User: The target is the bacterial ribonuclease VapC: MADKITLVDTTILIDYFRKTDKANSKLIALFDQGYDFSISAITHYEIYSGATSAQLPFWTSMLARTEVLFFDQTISQTAVDINAMLKQKRKQIGIADLFIAATAISNNLPLATLNRKHFDRIDGLPLLD

The starting nanobody, numbered sequentially along its chain, is: ELQLVESGGGLVQAGGSLTVSCAASGRTISDFVLGWSRQAPGKERELVAVISVDGETGYADTVKGRFTISRDNAKNTLYLQMNSLKPEDTAMYYCAAWPPPPSGPDYWGQGTQVTVSG

Modelled complex:
């Protein structure tokens, strides 16, 4: 059974891309801890919309076997519920981070991110170090 | 582990052509995404060209139509053919190999200098 799966966001993937020595990247550290990885459809969009023409073969190869989780009505409702609670706290986050958090919660996955401050305010979302 | 050694750099006049090569040893390159980056003095390293395992290529806009990346898995070698060279192409050129995720570190060569005069 694949018991250790985490959702990673764009910050983790960009960290991996930019590191000259990949052993120092967060992504490889998570792999070394025994995690498999998935991404949300929002993260897929963010990577490819930001990619240069030179980068495209790298991203297509890197993500070829990475599971991309659908954004559906259930996840949308989870995002509505998260946003309502954050609004009460006056700690709202950007819509992309909101949708990523909702994807993780709806799929019962922890989230790995370098933007912990955006997500640590969300109850029920485990964050990996 | 995989070792990468660039060669073929040198001085060339503007408008000229040059091929740089990257010889790999220690492992075969057939499973790696391969690429070339360059760094001019005082500039950040720039990804110039990438070629996938399946031969899909991508180029920086600044070199598109002038540079061609290719791989020869049988010779364990990566190439960059550079045509219509400009002084702005002057840089140290580095080859790179990326294993498919989720595995392994990147491999980089030491670089070969290309200098375009004129």
């Amino acid at each position: 059974m694949a018991d250790k799966i985490t959702l990673v966001d764009t910050t983790i993937l960009i960290d991996y891309f930019r590191k000259t020595d990949k052993a120092n990247s967060k992504l490889i550290a998570l792999f070394d801890q025994g995690y498999d990885f998935s991404i949300s459809a929002i993260t897929h969009y963010e990577i490819y919309s930001g990619a240069t023409s030179a980068q495209l073969p790298f991203w297509t190869s890197m993500l070829a076997r990475t599971e991309v989780l659908f954004f559906d009505q259930t996840i949308s409702q989870t995002a509505v519920d998260i946003n309502a609670m954050l609004k009460q706290k006056r700690k709202q986050i950007g819509i992309a981070d909101l949708f990523i958090a909702a994807t993780a919660i709806s799929n019962n996955l922890p989230l790995a991110t370098l933007n912990r401050k955006h997500f640590d305010r969300i109850d029920g979302l485990p964050l990996l170090d | 582990e995989l070792q990468l050694v660039e060669s073929g750099g040198g001085l060339v006049q503007a408008g000229g052509s040059l091929t740089v090569s990257c010889a790999a040893s220690g492992r075969t390159i057939s499973d790696f995404v391969l690429g070339w980056s360059r760094q001019a003095p005082g500039k950040e390293r720039e990804l110039v060209a990438v070629i996938s395992v399946d031969g899909e290529t991508g180029y920086a806009d600044t070199v598109k139509g002038r540079f061609t990346i290719s791989r020869d898995n049988a010779k364990n070698t990566l190439y960059l053919q550079m045509n219509s060279l400009k002084p702005e192409d002057t840089a140290m050129y580095y080859c790179a190999a990326w294993p498919p995720p989720p595995s392994g570190p990147d491999y980089w060569g030491q670089g070969t200098q290309v200098t375009v005069s004129g």

Model: All structures and binding effects here are computed predictions, not measurements.

User: Summarise what mutating the nanobody's Gly104 to Glu does to binding.

Model: Predicted binding is reduced. Gly104, in CDR3, only grazes the target's Lys22. Glutamate might seem a natural partner for lysine, but this design has no reliable pose to show such a pairing. The parent sequence stays.

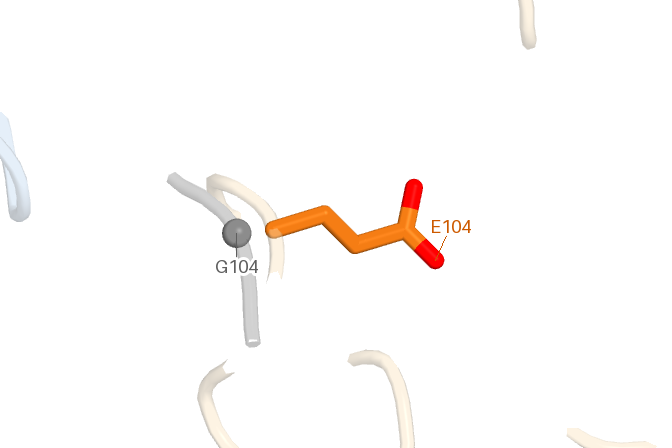
Gly104 to Glu, with the old residue gray and the new orange; target residues, blue in other close-ups, are too distant to appear. Throughout, dashed lines are the polar contacts of just the one model drawn; the description keeps to bonds found in a majority of the models.

User: Tell me if Pro101 to Ser compromises binding.

Model: Yes, predicted binding is badly compromised. Pro101 in CDR3 rests against the target's Met62. Serine may sacrifice both nonpolar contact and loop stiffness, though its placement is uncertain. The mutation is dropped.

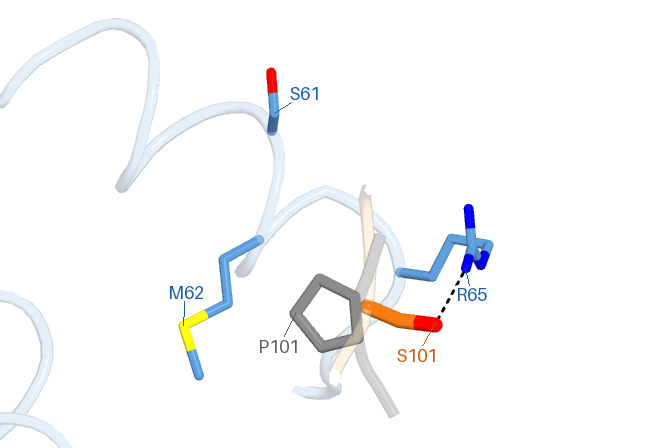
Pro101 to Ser, with target Ser61, Met62 and Arg65.

User: Does Thr57 to Met with Pro102 to Trp reduce binding?

Model: Yes, it reduces modelled binding. Thr57 in CDR2 brushes target Pro57, while Pro102 in CDR3 lies against target Phe31. The design cannot be placed confidently, and neither mutation can be blamed alone. Neither is kept.

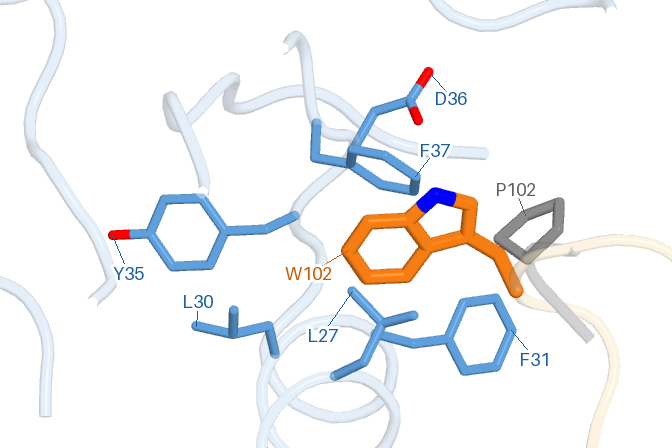
Pro102 to Trp, with target Leu27, Phe31 and Phe37.

User: Should I expect Trp98 to Tyr to boost binding?

Model: No, expect a decline. Trp98 in CDR3 packs against target Phe58. No dependable pose emerges, but tyrosine's smaller, more polar ring may cover that hydrophobic surface less well. Tryptophan stays.

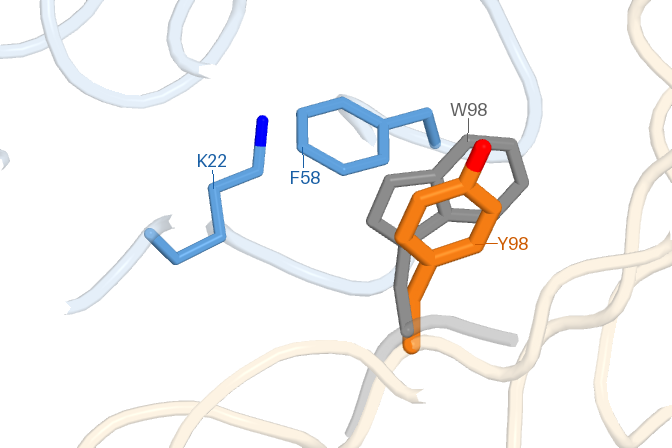
Trp98 to Tyr, with target Lys22 and Phe58.

User: Is binding better after Phe32 to Tyr together with Trp98 to Tyr, or not?

Model: It's predicted to be worse. Phe32 in CDR1 has no steady target contact, and adding a hydroxyl there fails to make up for replacing the tryptophan beside target Phe58. The pose is uncertain, and the parent sequence stands.

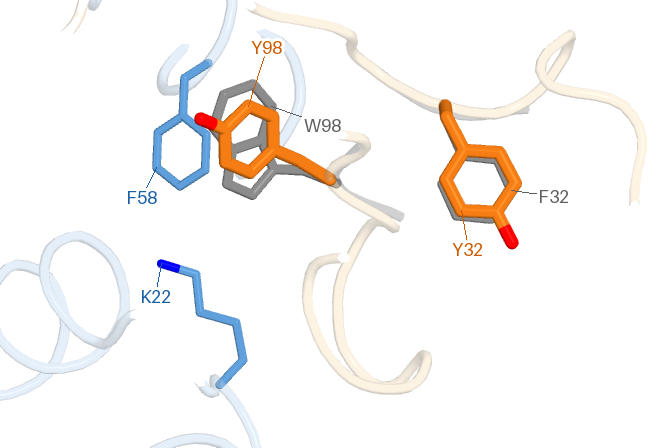
Phe32 to Tyr and Trp98 to Tyr, with target Lys22 and Phe58.

User: Summarise the effect of Glu56 to Leu, Tyr59 to Asn and Ser103 to Arg.

Model: Predicted binding is enhanced. Ser103 in CDR3 has no steady partner, whereas arginine lies against target Phe31 and forms a salt bridge with target Asp36. Its long, positively tipped side chain suits an aromatic ring beside an acid.

In CDR2, Leu56 skims target Pro57, and Asn59 keeps the backbone hydrogen bond to target Ala54. The nanobody's Val33 and Val50 gain packing on target Phe58, and its Trp98 on target Met62. Meanwhile, its Lys64 loses a hydrogen bond to target Ser53, and its Pro101 and Pro102 ease off target Met62 and Phe31, respectively. Arginine plausibly contributes, but its effect is not isolated. All three mutations enter the parent sequence.

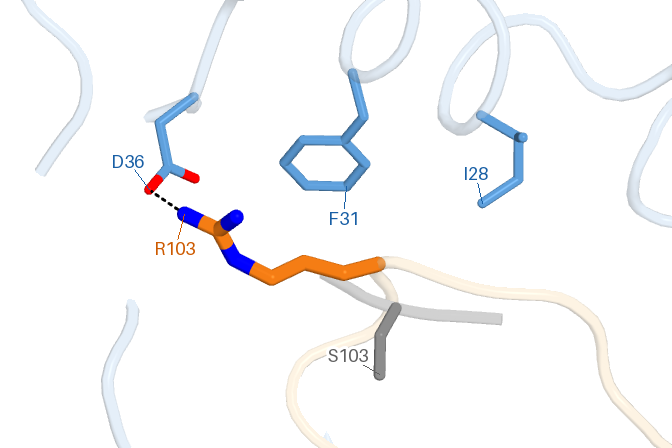
Ser103 to Arg, with target Ile28, Phe31 and Asp36.

User: Tell me if Val33 to Tyr, Trp98 to Met and Pro102 to Tyr compromise binding.

Model: Yes, severely, by prediction. In the parent sequence, Val33 of CDR1 and Trp98 share target Phe58, while Pro102 nestles among target Tyr16, Leu27, Phe37 and Met62. Reshaping all three may spoil this hydrophobic fit, though no trustworthy pose shows how. None is kept.

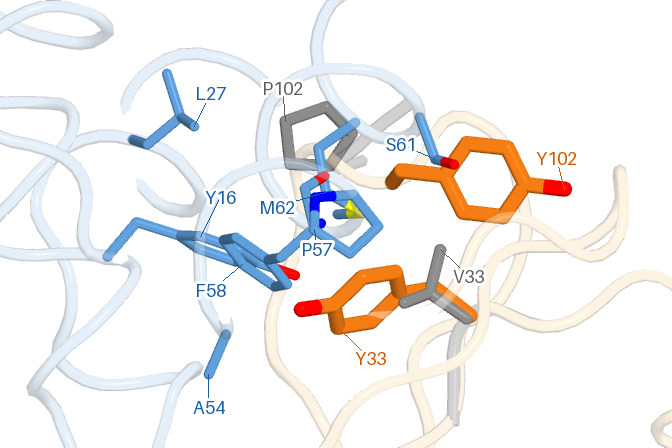
Val33 to Tyr and Pro102 to Tyr, overlaid on the parent pose, with target Tyr16, Leu27 and Phe58.

User: Does Trp98 to Tyr with Pro101 to Ile reduce binding?

Model: Yes, computed binding falls. Tyr98 still meets target Phe58 but lacks tryptophan's contact with target Met62. Position 101 trades a light touch on that methionine for one on target Arg65. Although the nanobody's Pro102 regains target Phe31, its Val33 and Val50 lose target Phe58, and its Pro100 loses target Met62. Thinner hydrophobic packing may explain the decline. Both mutations are dropped.

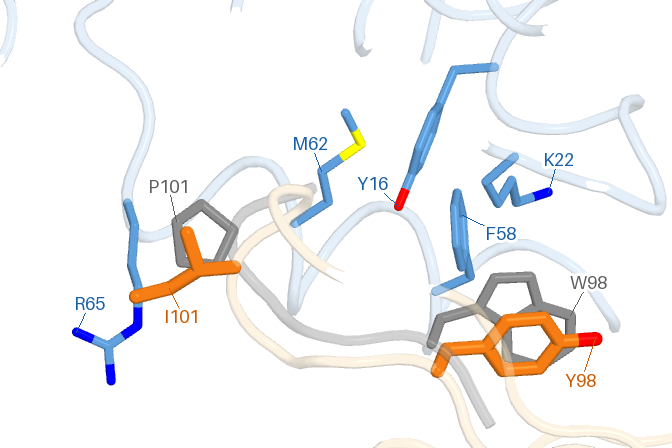
Trp98 to Tyr and Pro101 to Ile, with target Phe58, Met62 and Arg65.

User: Should I expect a boost from Val33 to Ser, Ser52 to His and Pro102 to Val?

Model: No, expect a steep decline. Val33 and Pro102 both supply nonpolar packing, and Ser52 in CDR2 lightly touches target Pro57 and Ser61. Lost packing or crowding could be responsible, but the binding geometry is unresolved. The parent sequence stays.

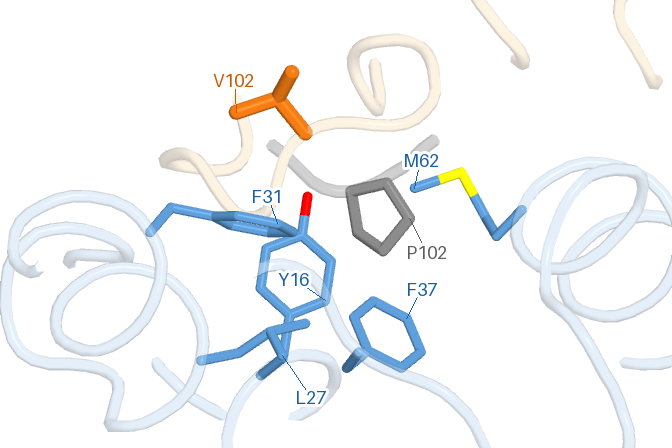
Pro102 to Val, overlaid on the parent pose, with target Tyr16, Leu27 and Met62.

User: Is binding better after Ser52 to Gln and Gly58 to Leu, or not?

Model: It's far worse in the predictions. Both small CDR2 residues sit near target Pro57, and Gly58 also skirts target Ser53 and Ala54. Larger side chains may not fit against this helix, though no reliable pose confirms that. Neither carries forward.

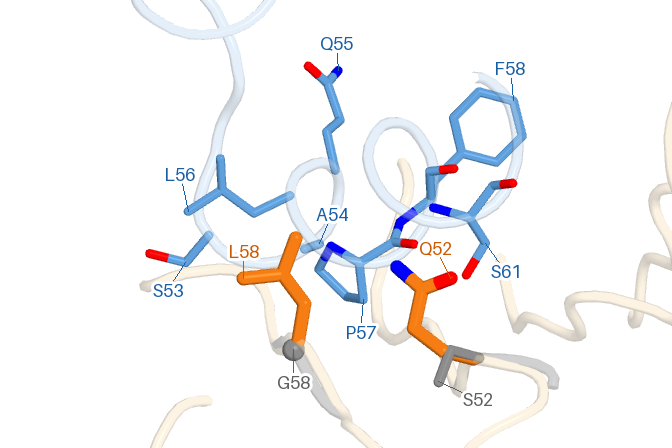
Ser52 to Gln and Gly58 to Leu, overlaid on the parent pose, with target Ser53, Ala54 and Pro57.

User: Summarise the consequence of Pro102 to Ile with Arg103 to Ser.

Model: Sharply reduced binding is predicted. Serine cannot reproduce arginine's salt bridge to target Asp36, and isoleucine replaces the compact ring lodged by target Tyr16 and Leu27. Either could matter, and the new contacts are uncertain. Both are discarded.

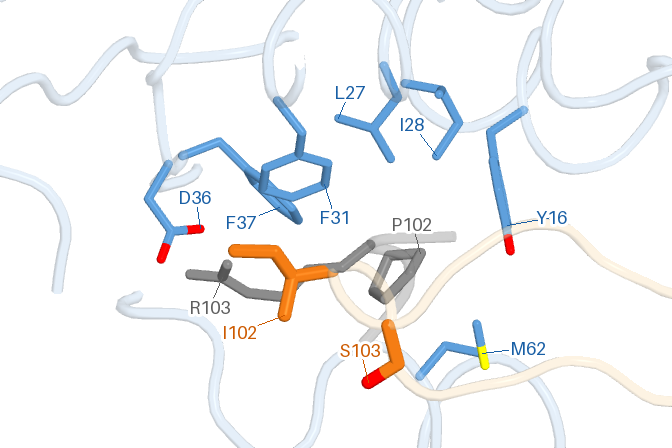
Pro102 to Ile and Arg103 to Ser, overlaid on the parent pose, with target Leu27, Phe31 and Asp36.

User: Tell me if Ser52 to Tyr, Val53 to Gln and Pro99 to Met compromise binding.

Model: Yes, modelled binding suffers greatly. The nanobody's Ser52 and Val53 only graze target Ser61, and its Pro99 grazes target Met62, so their contacts hardly explain the loss. With no settled pose, added bulk or altered CDR3 shape remain guesses. The parent sequence stands.

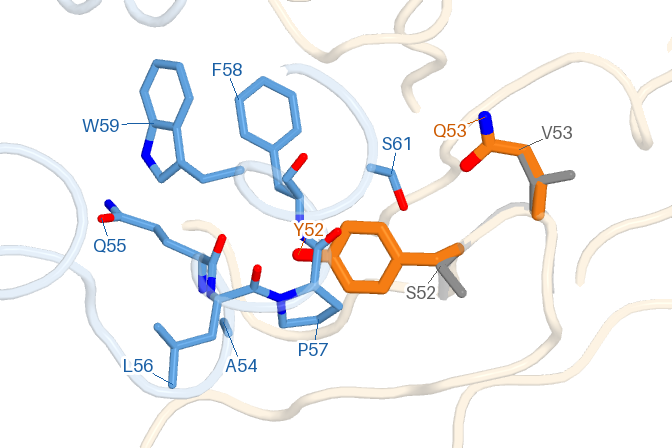
Ser52 to Tyr and Val53 to Gln, overlaid on the parent pose, with target Pro57, Phe58 and Ser61.

User: Does Pro100 to Val reduce binding?

Model: No, it increases predicted binding. This CDR3 proline contacts target Met62, while valine reaches target Ser61 too. The nanobody's Val33 also gains target Met62, although its framework Leu47 loses target Gln55 and its Pro102 loses target Phe37. A branched side chain on a freer backbone may fit the helix better. Val100 joins the parent sequence.

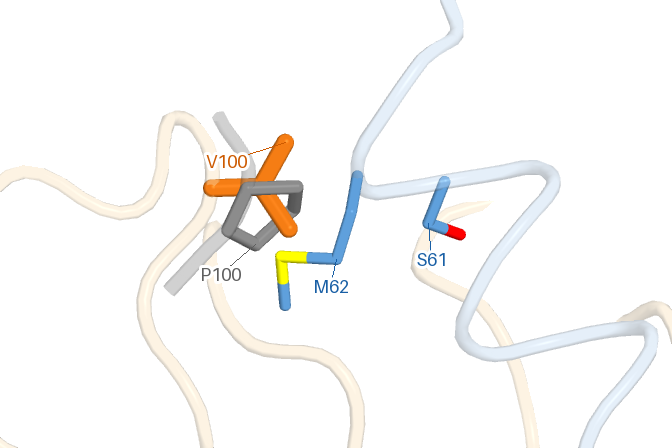
Pro100 to Val, with target Ser61 and Met62.

User: Should I expect Val50 to Thr with Thr57 to Asn to boost binding?

Model: Yes, a boost is predicted. Val50 in CDR2 packs against target Ala54, Pro57 and Phe58. Threonine is similar in size but instead hydrogen-bonds to that alanine's backbone. Asn57 brushes target Pro57 as its predecessor does, and the nanobody's Leu47 regains target Gln55. The hydrogen bond is a plausible cause, though the mutations are not separated. Both carry forward.

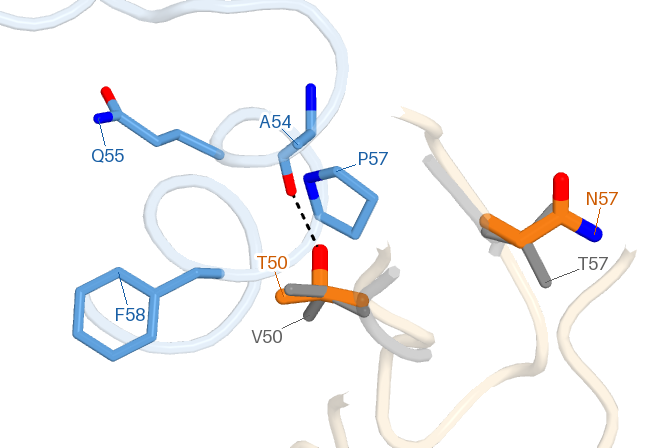
Val50 to Thr and Thr57 to Asn, with target Ala54, Gln55 and Pro57.

User: Is binding better after Thr50 to Arg, Arg103 to Thr and Asp106 to Asn, or not?

Model: It's predicted to be much worse. These mutations remove Thr50's hydroxyl and the charges behind the CDR3 salt bridges, from Arg103 to target Asp36 and from Asp106 to target Lys22. No convincing pose remains, and the blame cannot be apportioned. None is kept.

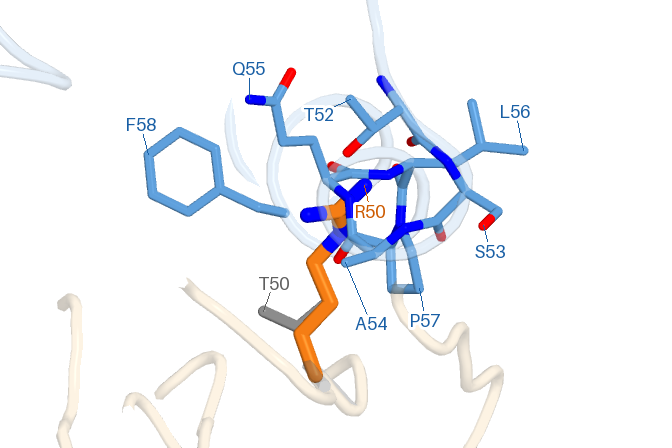
Thr50 to Arg, overlaid on the parent pose, with target Ala54, Pro57 and Phe58.

User: Summarise the effect of Leu56 to Ile with Gly58 to Ala.

Model: Computed binding is reduced. Leu56 now rests on target Pro57 and Thr60, whereas isoleucine only skims the proline. Ala58 packs against that proline more than glycine does, but the nanobody's Asn59 loses its backbone hydrogen bonds to target Ser53 and Ala54. The added packing apparently cannot repay these losses. The parent sequence stays.

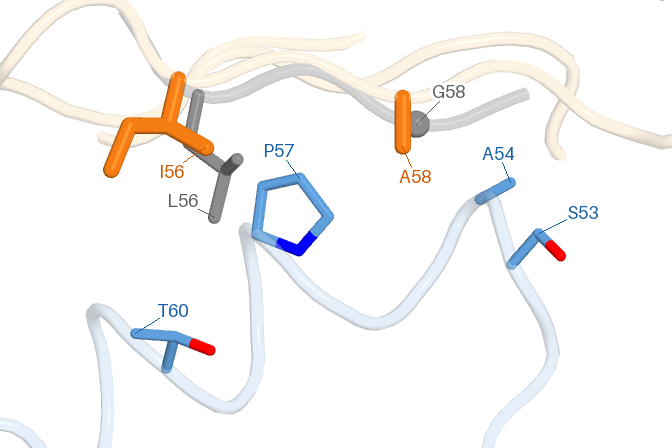
Leu56 to Ile and Gly58 to Ala, with target Ser53, Ala54, Pro57 and Thr60.

User: Tell me if Ser52 to Glu compromises binding.

Model: Yes, a large loss is predicted. Ser52 now sits against target Pro57. Glutamate's placement is uncertain, but every design with a larger residue here fares badly, suggesting limited room. Serine stays.

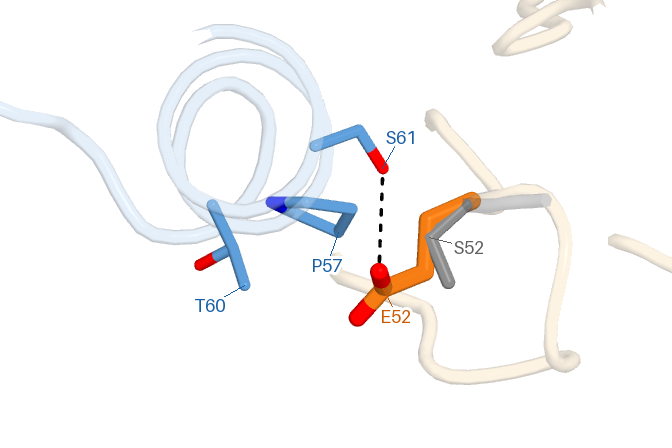
Ser52 to Glu, with target Pro57, Thr60 and Ser61.

User: Which design is best overall?

Model: The one carrying Val50 to Thr, Glu56 to Leu, Thr57 to Asn, Tyr59 to Asn, Pro100 to Val and Ser103 to Arg. Its predicted binding is far better than the starting nanobody's, with moderate confidence in the interface.

Its sequence is: ELQLVESGGGLVQAGGSLTVSCAASGRTISDFVLGWSRQAPGKERELVATISVDGLNGNADTVKGRFTISRDNAKNTLYLQMNSLKPEDTAMYYCAAWPVPPRGPDYWGQGTQVTVSG

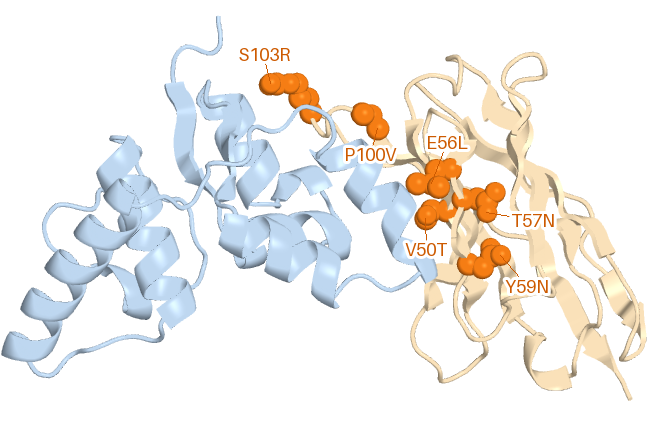
The final complex, with VapC pale blue, the nanobody pale orange and mutated side chains as orange spheres.

User: What does this target want from a binder?

Model: The predictions favor a hydrophobic centre: Val33 and Trp98 on target Phe58, Val100 by target Ser61, and compact Pro102 among target Tyr16, Leu27, Phe31 and Met62. Complementary charges flank it, with Arg103 pairing with target Asp36 and Asp106 with target Lys22.

Along the target's helix, they favor Thr50 hydrogen-bonding to target Ala54, the backbone of Asn59 bonding to target Ser53 and Ala54, and nonpolar support from the nanobody's Leu47 and Leu56.

In the nanobody, they disfavor tyrosine at 98, serine at 101 and glutamate at 52 or 104. Enlarging Gly58, replacing Val33 or Pro102, and removing the salt bridges also look unfavorable, though that evidence comes only from combined mutations.